# Fitting an antibody to the strands and loops of a cupin protein

This site on a bacterial cupin domain-containing protein poses a mixed chemical problem. Acidic and basic side chains lie among prolines and glycines, so a binder must cover nonpolar surface while compensating the polar groups it takes out of water. The binder here is an antibody variable fragment.

Target sequence: MQFLDLEKKGISRYLLDADVEGEPLRVHISEVDAGQRSHPPHKHGGFEAFYMIEGEGTLEIDGERHPLRANEAVVFDPHKLHGLINTSQAPMRYMVIIRPEEDDA

Starting antibody: VH: EVQLVQSGAEVKKPGSSVKVSCKASGYNFIRHDIHWVRQAPGQGLEWIGEILPDRDVINYNQKFKDRATLTVDKSTSTAYMELSSLRSEDTAVYYCARLSLFSPNEENPAIWGQGTLVTVSS VL: DIQMTQSPSSVSASVGDRVTITCKASQGVSNEVAWYQQKPGKSPKLLIYAGNNLASGVPSRFSDSGSGTDFTLTISSLQPEDFATYFCQQYYYLRWTFGGGTKVEIK

A model of the two together, with the target as the first chain:
Amino acid sequence: MQFLDLEKKGISRYLLDADVEGEPLRVHISEVDAGQRSHPPHKHGGFEAFYMIEGEGTLEIDGERHPLRANEAVVFDPHKLHGLINTSQAPMRYMVIIRPEEDDA
Amino acid sequence: EVQLVQSGAEVKKPGSSVKVSCKASGYNFIRHDIHWVRQAPGQGLEWIGEILPDRDVINYNQKFKDRATLTVDKSTSTAYMELSSLRSEDTAVYYCARLSLFSPNEENPAIWGQGTLVTVSS
Amino acid sequence: DIQMTQSPSSVSASVGDRVTITCKASQGVSNEVAWYQQKPGKSPKLLIYAGNNLASGVPSRFSDSGSGTDFTLTISSLQPEDFATYFCQQYYYLRWTFGGGTKVEIK
């Protein structure tokens, strides 16, 4: 049994089982200051989840807004236009989990 | 039809408070921010703050944070802006607006209420 | 907070003139600037947002250019109904701010 140590944004130790083919999940943690966002709204393939670790923000998907607070999670279709904005007065930290688009499922 | 209909004009004395209502119809009230903006006579637009009715996510312009209060009544789809400790310089038209400027495909990206004149005089 | 510096504060023009209004942000706002038209006693009306997107029903004589900090609204051939006050607004940062306005008056 062997684990590979990978470097992932915001994660102090990320272990991948060496028997796992490729990278079936992409995981990182983002930290965003009050009133900011990490990037403009966008779209991409696959599936996506956010888990709010600390603080709070607002998810906008196809023009509709949904608050996301600490210990809340959302799984959504990233082919829709989406963005996460820190609508609070303090930094937010959240985990991003993406299952990339499948080839030949 | 998406509409924002505001309460009528008010005349207030210095030191009092005013509460302006904004009744929304024609869309899912809890999914969109309501912004509050004011305009003093002959002046530009000044953002007061915003509220998302879903769990009351509120942000204020720092200038107003100690005097302005934004609330909603989800059962009537109505937003409220209350401004306390009124002064003569608070004389303005107060607008509510639903602004959905994120997506270029939005049919009605900007919906404004008709405005509410608040006059503060002794 | 982001300052939006709009110029000129007023312009006198004739029907058919090309009118240019500029707006400068104190920090980069990408292409997230909106432009509004306002006539006396009326609510603001959105003209342009999200870069090149004309709002529904807005004539093609209105156009926007710029990104980052410097933005320009152009009316290519002024019409009688275009005499109004125009405002820019940034919405890139949470605390939205407006330019001071430009009054377009008949010469």
């Amino acid at each position: 049994m062997q684990f590979l140590d990978l470097e992932k944004k915001g994660i102090s130790r990320y272990l991948l089982d060496a028997d796992v083919e490729g990278e079936p999940l992409r995981v990182h943690i983002s930290e965003v200051d009050a009133g900011q966002r990490s990037h403009p709204p966008h779209k991409h393939g696959g599936f996506e989840a956010f888990y709010m670790i600390e603080g709070e923000g607002t998810l906008e998907i196809d023009g509709e807004r949904h608050p996301l607070r600490a210990n809340e999670a959302v799984v959504f279709d990233p082919h829709k236009l989406h963005g996460l904005i820190n609508t609070s007065q303090a930094p937010m930290r959240y985990m991003v989990i993406i299952r990339p688009e499948e080839d030949d499922a | 039809e998406v509409q924002l209909v505001q309460s009528g004009a008010e005349v207030k004395k210095p030191g009092s408070s005013v509460k302006v209502s904004c009744k929304a119809s024609g869309y899912n009230f809890i999914r969109h921010d309501i912004h509050w903006v004011r305009q003093a006579p002959g002046q530009g637009l000044e953002w007061i703050g915003e509220i998302l009715p879903d769990r009351d996510v509120i942000n204020y312009n720092q200038k107003f944070k100690d005097r302005a209060t934004l609330t909603v009544d989800k059962s009537t789809s109505t937003a409220y802006m209350e401004l306390s400790s009124l002064r003569s310089e608070d004389t303005a038209v107060y607008y509510c607006a639903r602004l959905s400027l994120f997506s270029p495909n939005e049919e009605n990206p900007a919906i404004w209420g008709q405005g509410t004149l608040v006059t503060v005089s002794s | 907070d982001i300052q939006m510096t709009q110029s000129p504060s007023s312009v006198s023009a004739s029907v058919g003139d090309r009118v240019t209004i500029t707006c400068k942000a104190s920090q980069g706002v990408s292409n997230e600037v909106a432009w509004y038209q306002q006539k006396p006693g009326k609510s603001p009306k959105l003209l342009i947002y999200a870069g090149n997107n004309l709002a529904s029903g807005v004539p093609s004589r209105f156009s926007d250019s710029g990104s980052g900090t410097d933005f320009t609204l152009t009316i290519s051939s002024l019409q009688p109904e275009d005499f109004a006050t125009y405002f820019c607004q940034q919405y890139y940062y949470l605390r939205w701010t407006f330019g001071g306005g430009t009054k377009v008056e008949i010469k």

All structures and outcomes below are computed predictions, and none has been checked by experiment. Residues are numbered sequentially along each chain, without a standard antibody scheme.

At the start, heavy-chain loops CDR-H1 and CDR-H2 meet the target's strand residues from Glu64 to Glu72, and CDR-H3 reaches its Pro41 and Glu60. The light chain lies against the target loop around Arg37. Each step makes one or more swaps in the parent sequence, meaning the best design so far, and only a variant that ranks higher replaces it.

## The heavy-chain loops and their light-chain neighbors

Step 1. What does heavy-chain P104D do in CDR-H3?

Prediction: The ranking is about the same, so the swap is not kept. Proline has no steady contact with the target, whereas aspartate forms a salt bridge with target Lys43. The cost of drawing both charges away from water may cancel their attraction.

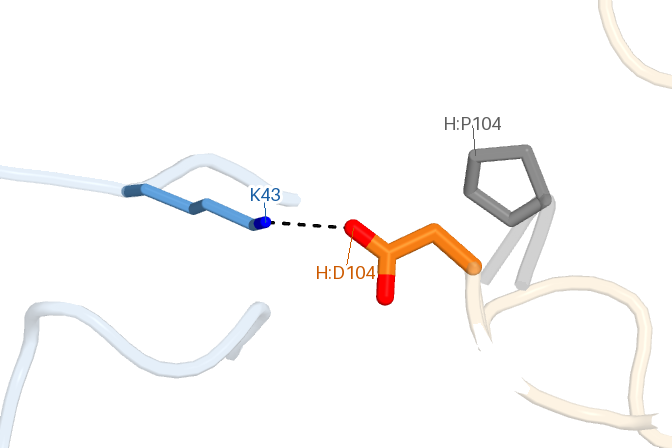
Heavy-chain P104D near target Lys43, with the old binder laid onto the new pose, the old side chain gray, the new one orange and the target blue. These views use one predicted model apiece and draw its polar contacts as dashes; the text goes by what most predictions agree on, which may be fewer bonds.

Step 2. How does heavy-chain L52Y/N59D fare in CDR-H2?

Prediction: It ranks far lower and is dropped. In the parent sequence, Leu52 rests against target Arg65 and Pro67, while Asn59 hydrogen-bonds to target Gln89 and the Thr87 backbone. The variant cannot be placed reliably on the target, and this step cannot separate added bulk from added charge.

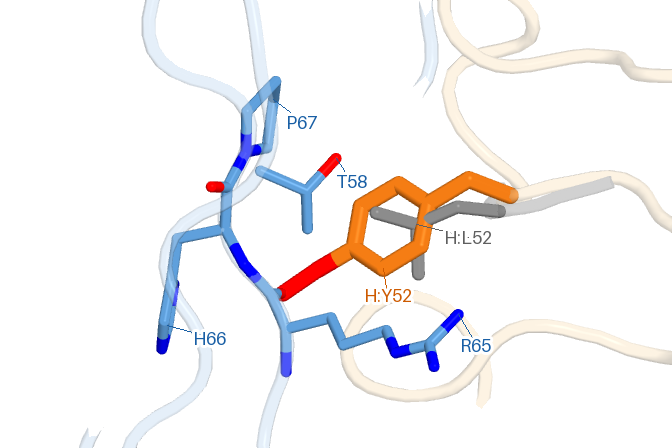
Heavy-chain L52Y with target Thr58, Arg65, His66 and Pro67.

Step 3. What follows from heavy-chain D54R/light-chain Y92I, in CDR-H2 and CDR-L3?

Prediction: Modelled affinity falls sharply, and the parent sequence stays. Heavy-chain Asp54 originally touches target Pro67, and light-chain Tyr92 lies against target Arg37. No dependable pose emerges for the variant, so neither the charge reversal nor the lost ring can be singled out.

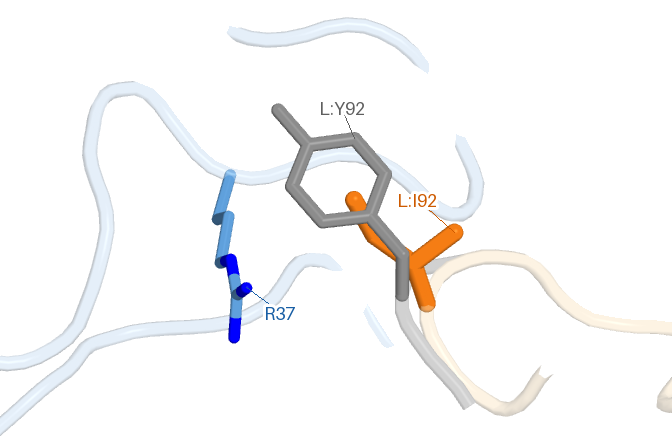
Light-chain Y92I beside target Arg37, with the variant laid onto the earlier design's pose.

Step 4. What is the effect of heavy-chain D33T in CDR-H1?

Prediction: Computed affinity rises, and D33T enters the parent sequence. A salt bridge with target Arg65 becomes a hydrogen bond to the same residue. A plausible reading is that neutral threonine costs less to bury here than a carboxylate, even one paired with arginine.

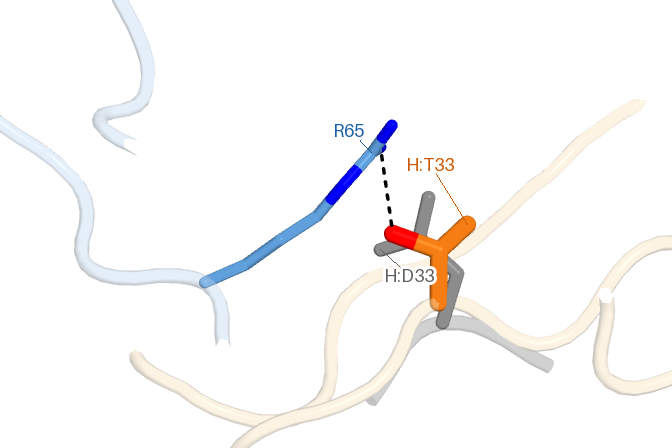
Heavy-chain D33T beside target Arg65.

Step 5. How does heavy-chain R31G/F102Y, spanning CDR-H1 and CDR-H3, compare?

Prediction: The pair is expected to hurt badly and is discarded. Glycine keeps the backbone hydrogen bond with target Arg65 but loses arginine's packing against target Glu64 and His66, along with its side-chain hydrogen bonds. Tyrosine covers target Arg37, Pro41 and Glu60, as phenylalanine does. The lost contacts cast suspicion on R31G, though the added hydroxyl could also matter.

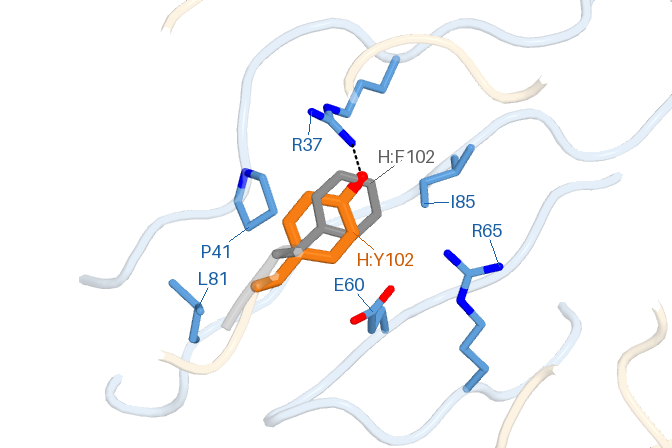
Heavy-chain F102Y among target residues including Arg37, Pro41 and Glu60.

Step 6. What happens with light-chain E32V in CDR-L1?

Prediction: The swap is predicted to boost binding and is carried forward. Glutamate's salt bridge with target Arg37 gives way to valine packing against target Pro40. Light-chain Tyr92 also reaches that proline, and heavy-chain Glu50 gains a salt bridge with target Arg65. Covering the nonpolar proline ring seems to be worth more than the old charge pair.

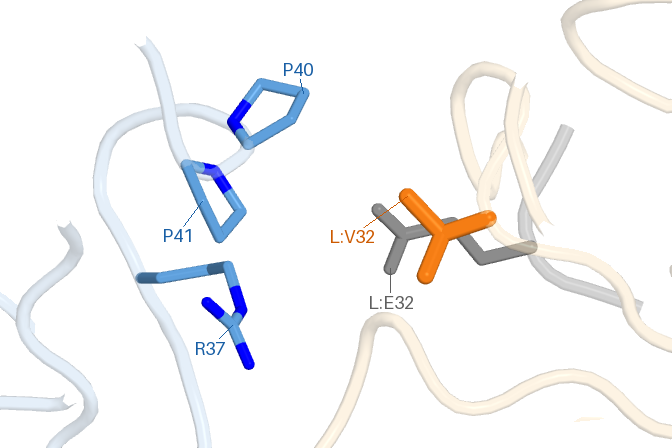
Light-chain E32V with target Arg37, Pro40 and Pro41.

## CDR-H1 and CDR-H2 along the target strands

Step 7. Does heavy-chain T33A change the ranking?

Prediction: It stays about level, and threonine remains. Alanine gives up the hydrogen bond to target Arg65 and only grazes that residue. Since both small, neutral residues serve, the gain in step 4 probably owes more to removing aspartate than to threonine's hydroxyl.

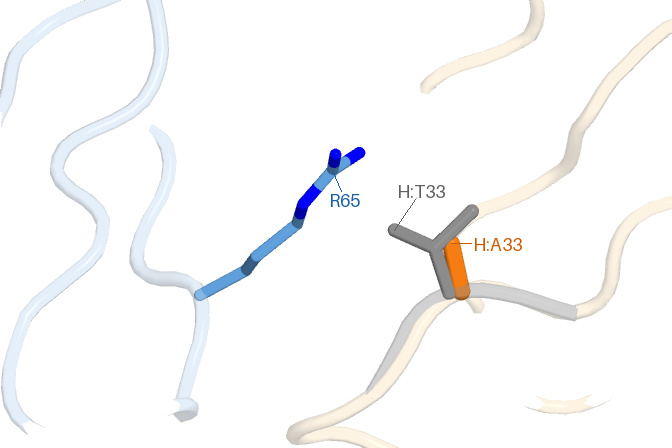
Heavy-chain T33A beside target Arg65.

Step 8. What does heavy-chain R31K do?

Prediction: Expected binding is essentially unchanged, so arginine stays. Lysine lacks arginine's side-chain hydrogen bonds, but it still lies against target Glu64 and His66 and pairs backbone to backbone with target Arg65. Those missing bonds appear dispensable.

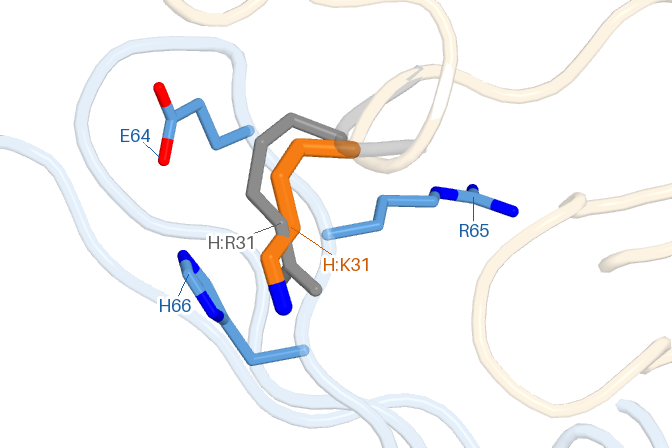
Heavy-chain R31K with target Glu64, Arg65 and His66.

Step 9. How does the site respond to heavy-chain L52W?

Prediction: The variant ranks far lower and is set aside. Leucine fits against target Arg65 and Pro67, but with tryptophan no trustworthy pose is found. The large, rigid ring system may simply need more room than this spot offers.

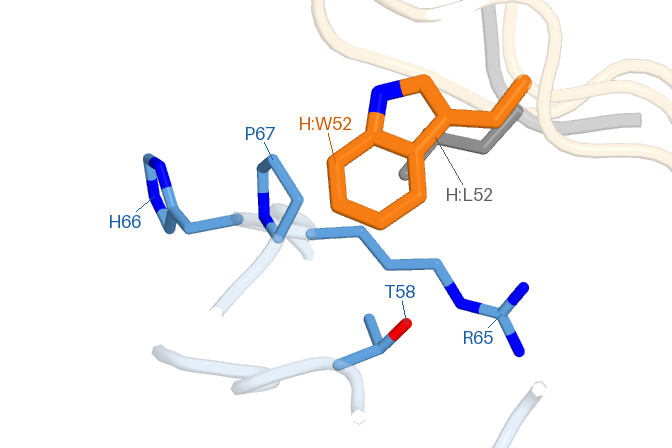
Heavy-chain L52W with target Thr58, Arg65, His66 and Pro67.

Step 10. What comes of heavy-chain I30D in CDR-H1?

Prediction: The ranking hardly moves, and the swap is not adopted. Isoleucine and aspartate both make only glancing contact with target Arg65. An opposite charge in the neighborhood apparently offers little when it forms no steady interaction.

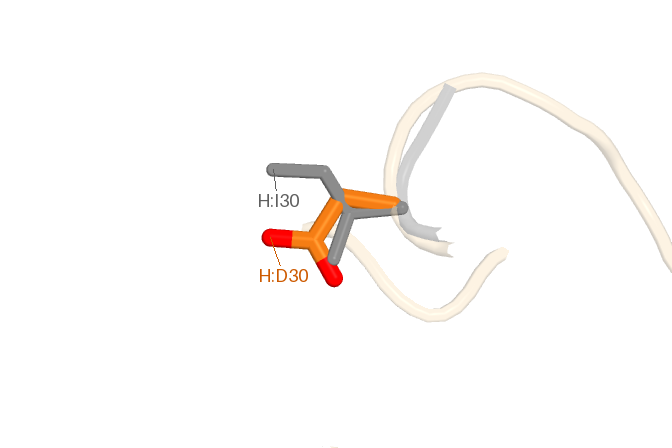
Heavy-chain I30D, with no target residue near enough to be drawn.

Step 11. Where does heavy-chain R55W, in CDR-H2, leave the design?

Prediction: Computed affinity falls steeply, so arginine is retained. Tryptophan preserves packing against target Pro67 and Arg69 but loses the salt bridge to target Glu72 and the backbone hydrogen bond to Arg69. Those polar links seem to outweigh any repulsion between the binder's arginine and the target's.

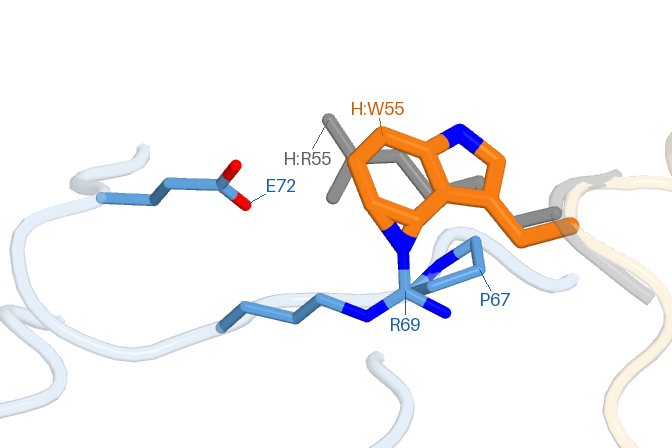
Heavy-chain R55W with target Pro67, Arg69 and Glu72.

## Across the heavy-chain face

Step 12. What does heavy-chain P104D/P109I do in CDR-H3?

Prediction: The pair is expected to help, and both swaps join the parent sequence. Position 104 goes from brushing target Leu81 to forming a salt bridge with target Lys43, while position 109 has no steady target contact before or after. Heavy-chain Phe102 gains a backbone hydrogen bond to target Gly63 as heavy-chain Ser103 loses its bond there.

Because P104D alone is neutral in step 1, P109I may contribute by letting the loop settle differently. However, it is not tried alone, and the parent sequence has changed since then.

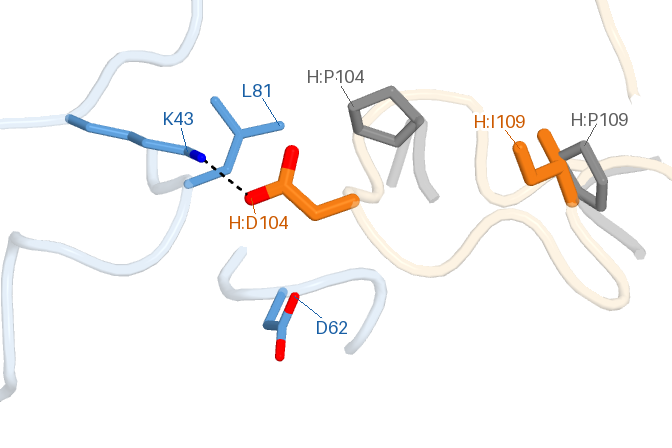
Heavy-chain P104D/P109I with target Lys43, Asp62 and Leu81.

Step 13. How does heavy-chain L52Y fare by itself?

Prediction: It is predicted to diminish binding greatly and is dropped. Leucine's fit against target Arg65 and Pro67 gives way to an uncertain pose. Tyrosine alone could therefore account for step 2, and together with tryptophan it suggests that large aromatic rings do not fit here.

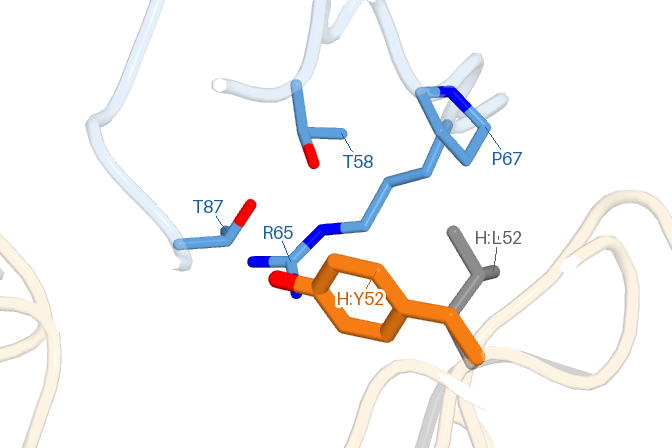
Heavy-chain L52Y with target Thr58, Arg65, Pro67 and Thr87.

Step 14. What is the effect of heavy-chain H32A in CDR-H1?

Prediction: The design ranks lower, and histidine stays. Histidine hydrogen-bonds to the backbone of target Gly63 and leans on target Glu64, whereas alanine makes no lasting contact. Its methyl group cannot donate a hydrogen bond and is probably too short to replace the packing.

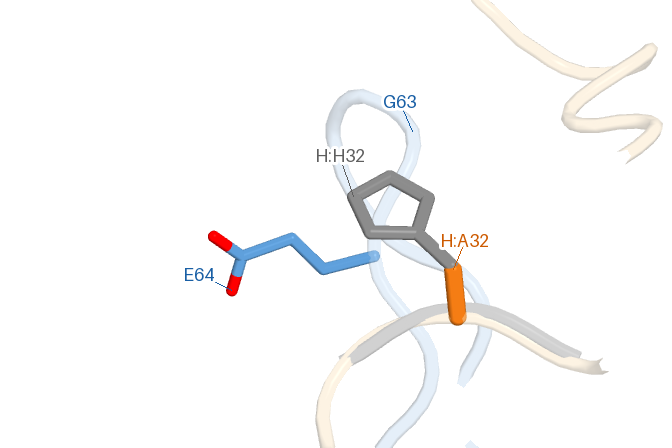
Heavy-chain H32A with target Gly63 and Glu64.

Step 15. What happens with heavy-chain V57D in CDR-H2?

Prediction: A large fall in modelled affinity rules the swap out. Valine sits against target Pro67 and Thr87. Aspartate trades that packing for a hydrogen bond to Thr87, and heavy-chain Arg55 loses its backbone bond to target Arg69. A carboxylate is likely a poor partner for this largely nonpolar patch.

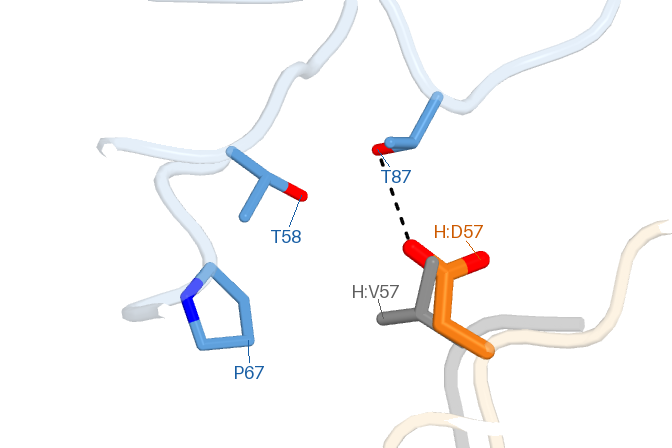
Heavy-chain V57D with target Thr58, Pro67 and Thr87.

## CDR-L1, CDR-H1 and CDR-H3

Step 16. How does light-chain S30F, in CDR-L1, compare?

Prediction: It ranks higher and becomes the parent sequence. Serine scarcely reaches target Pro40, while phenylalanine packs against it. Aromatic rings often pair well with proline, and this one plausibly extends the nonpolar cover provided by light-chain Val32 and Tyr92.

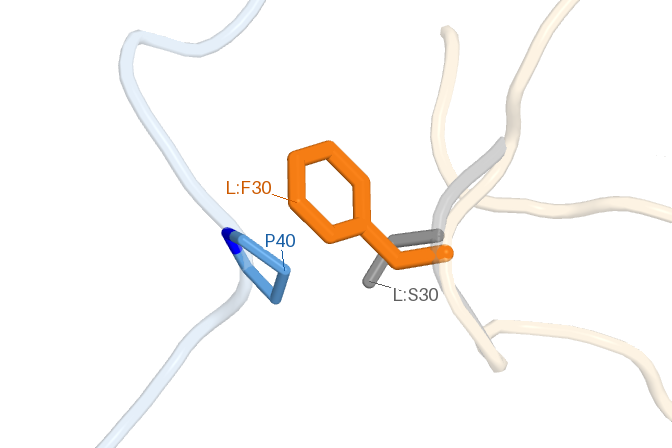
Light-chain S30F beside target Pro40.

Step 17. What follows from heavy-chain R31Q?

Prediction: Little change in binding is expected, and arginine is kept. Glutamine preserves the packing against target Glu64 and His66, the hydrogen bond to His66 and the backbone pairing with target Arg65. Taken with lysine, this suggests that reach matters more here than positive charge.

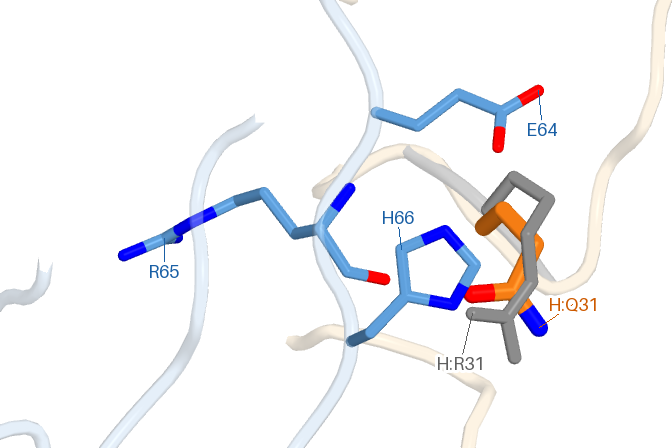
Heavy-chain R31Q with target Glu64, Arg65 and His66.

Step 18. What does heavy-chain D104I do?

Prediction: The ranking holds roughly steady, leaving the parent sequence as it is. Aspartate pairs with target Lys43 but also sits near the like charge of target Asp62, which isoleucine merely skims. Attraction and repulsion may offset each other, consistent with the neutral result in step 1.

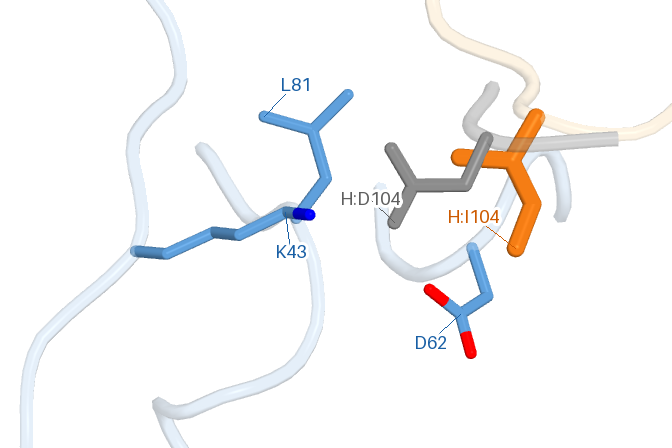
Heavy-chain D104I with target Lys43, Asp62 and Leu81.

## The whole interface

The best design combines heavy-chain D33T/P104D/P109I with light-chain S30F/E32V. It ranks far higher than the starting antibody, and its interface is predicted with confidence.

Final antibody: VH: EVQLVQSGAEVKKPGSSVKVSCKASGYNFIRHTIHWVRQAPGQGLEWIGEILPDRDVINYNQKFKDRATLTVDKSTSTAYMELSSLRSEDTAVYYCARLSLFSDNEENIAIWGQGTLVTVSS VL: DIQMTQSPSSVSASVGDRVTITCKASQGVFNVVAWYQQKPGKSPKLLIYAGNNLASGVPSRFSDSGSGTDFTLTISSLQPEDFATYFCQQYYYLRWTFGGGTKVEIK

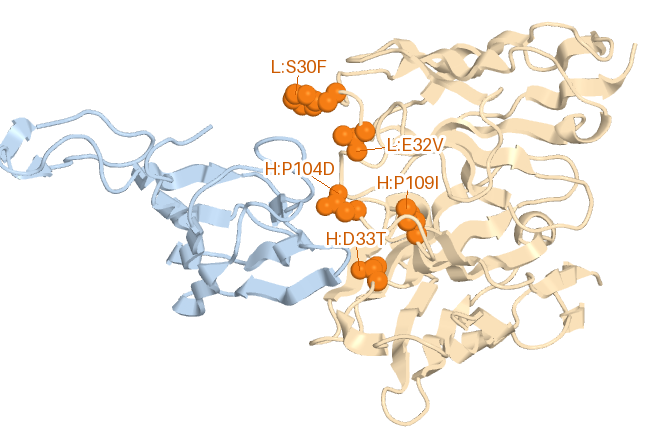
The final complex, with the target pale blue, the binder pale orange and side chains that differ from the start as orange spheres.

Along target Gly63 to His66, the predictions favor a long polar side chain at heavy-chain position 31, histidine at 32, and a small neutral residue in place of aspartate at 33. Around target Pro67, they favor aliphatic packing from heavy-chain Leu52 and Val57, with heavy-chain Arg55 reaching target Glu72.

At target Pro40, they favor nonpolar cover from light-chain Phe30 and Val32, alongside Tyr92. In CDR-H3, Phe102 lies over target Pro41, and replacing heavy-chain prolines 104 and 109 together is expected to help, although position 104 does not appear to need a charge.

The changes to avoid, by these predictions, are large aromatics at heavy-chain position 52, tryptophan at 55, aspartate at 57 and alanine at 32. The pairs heavy-chain R31G/F102Y and heavy-chain D54R/light-chain Y92I are also disfavored, with individual blame unresolved. Overall, the predictions favor close packing on the target's prolines and hydrogen bonds along its strand backbone, with each salt bridge judged in its own surroundings.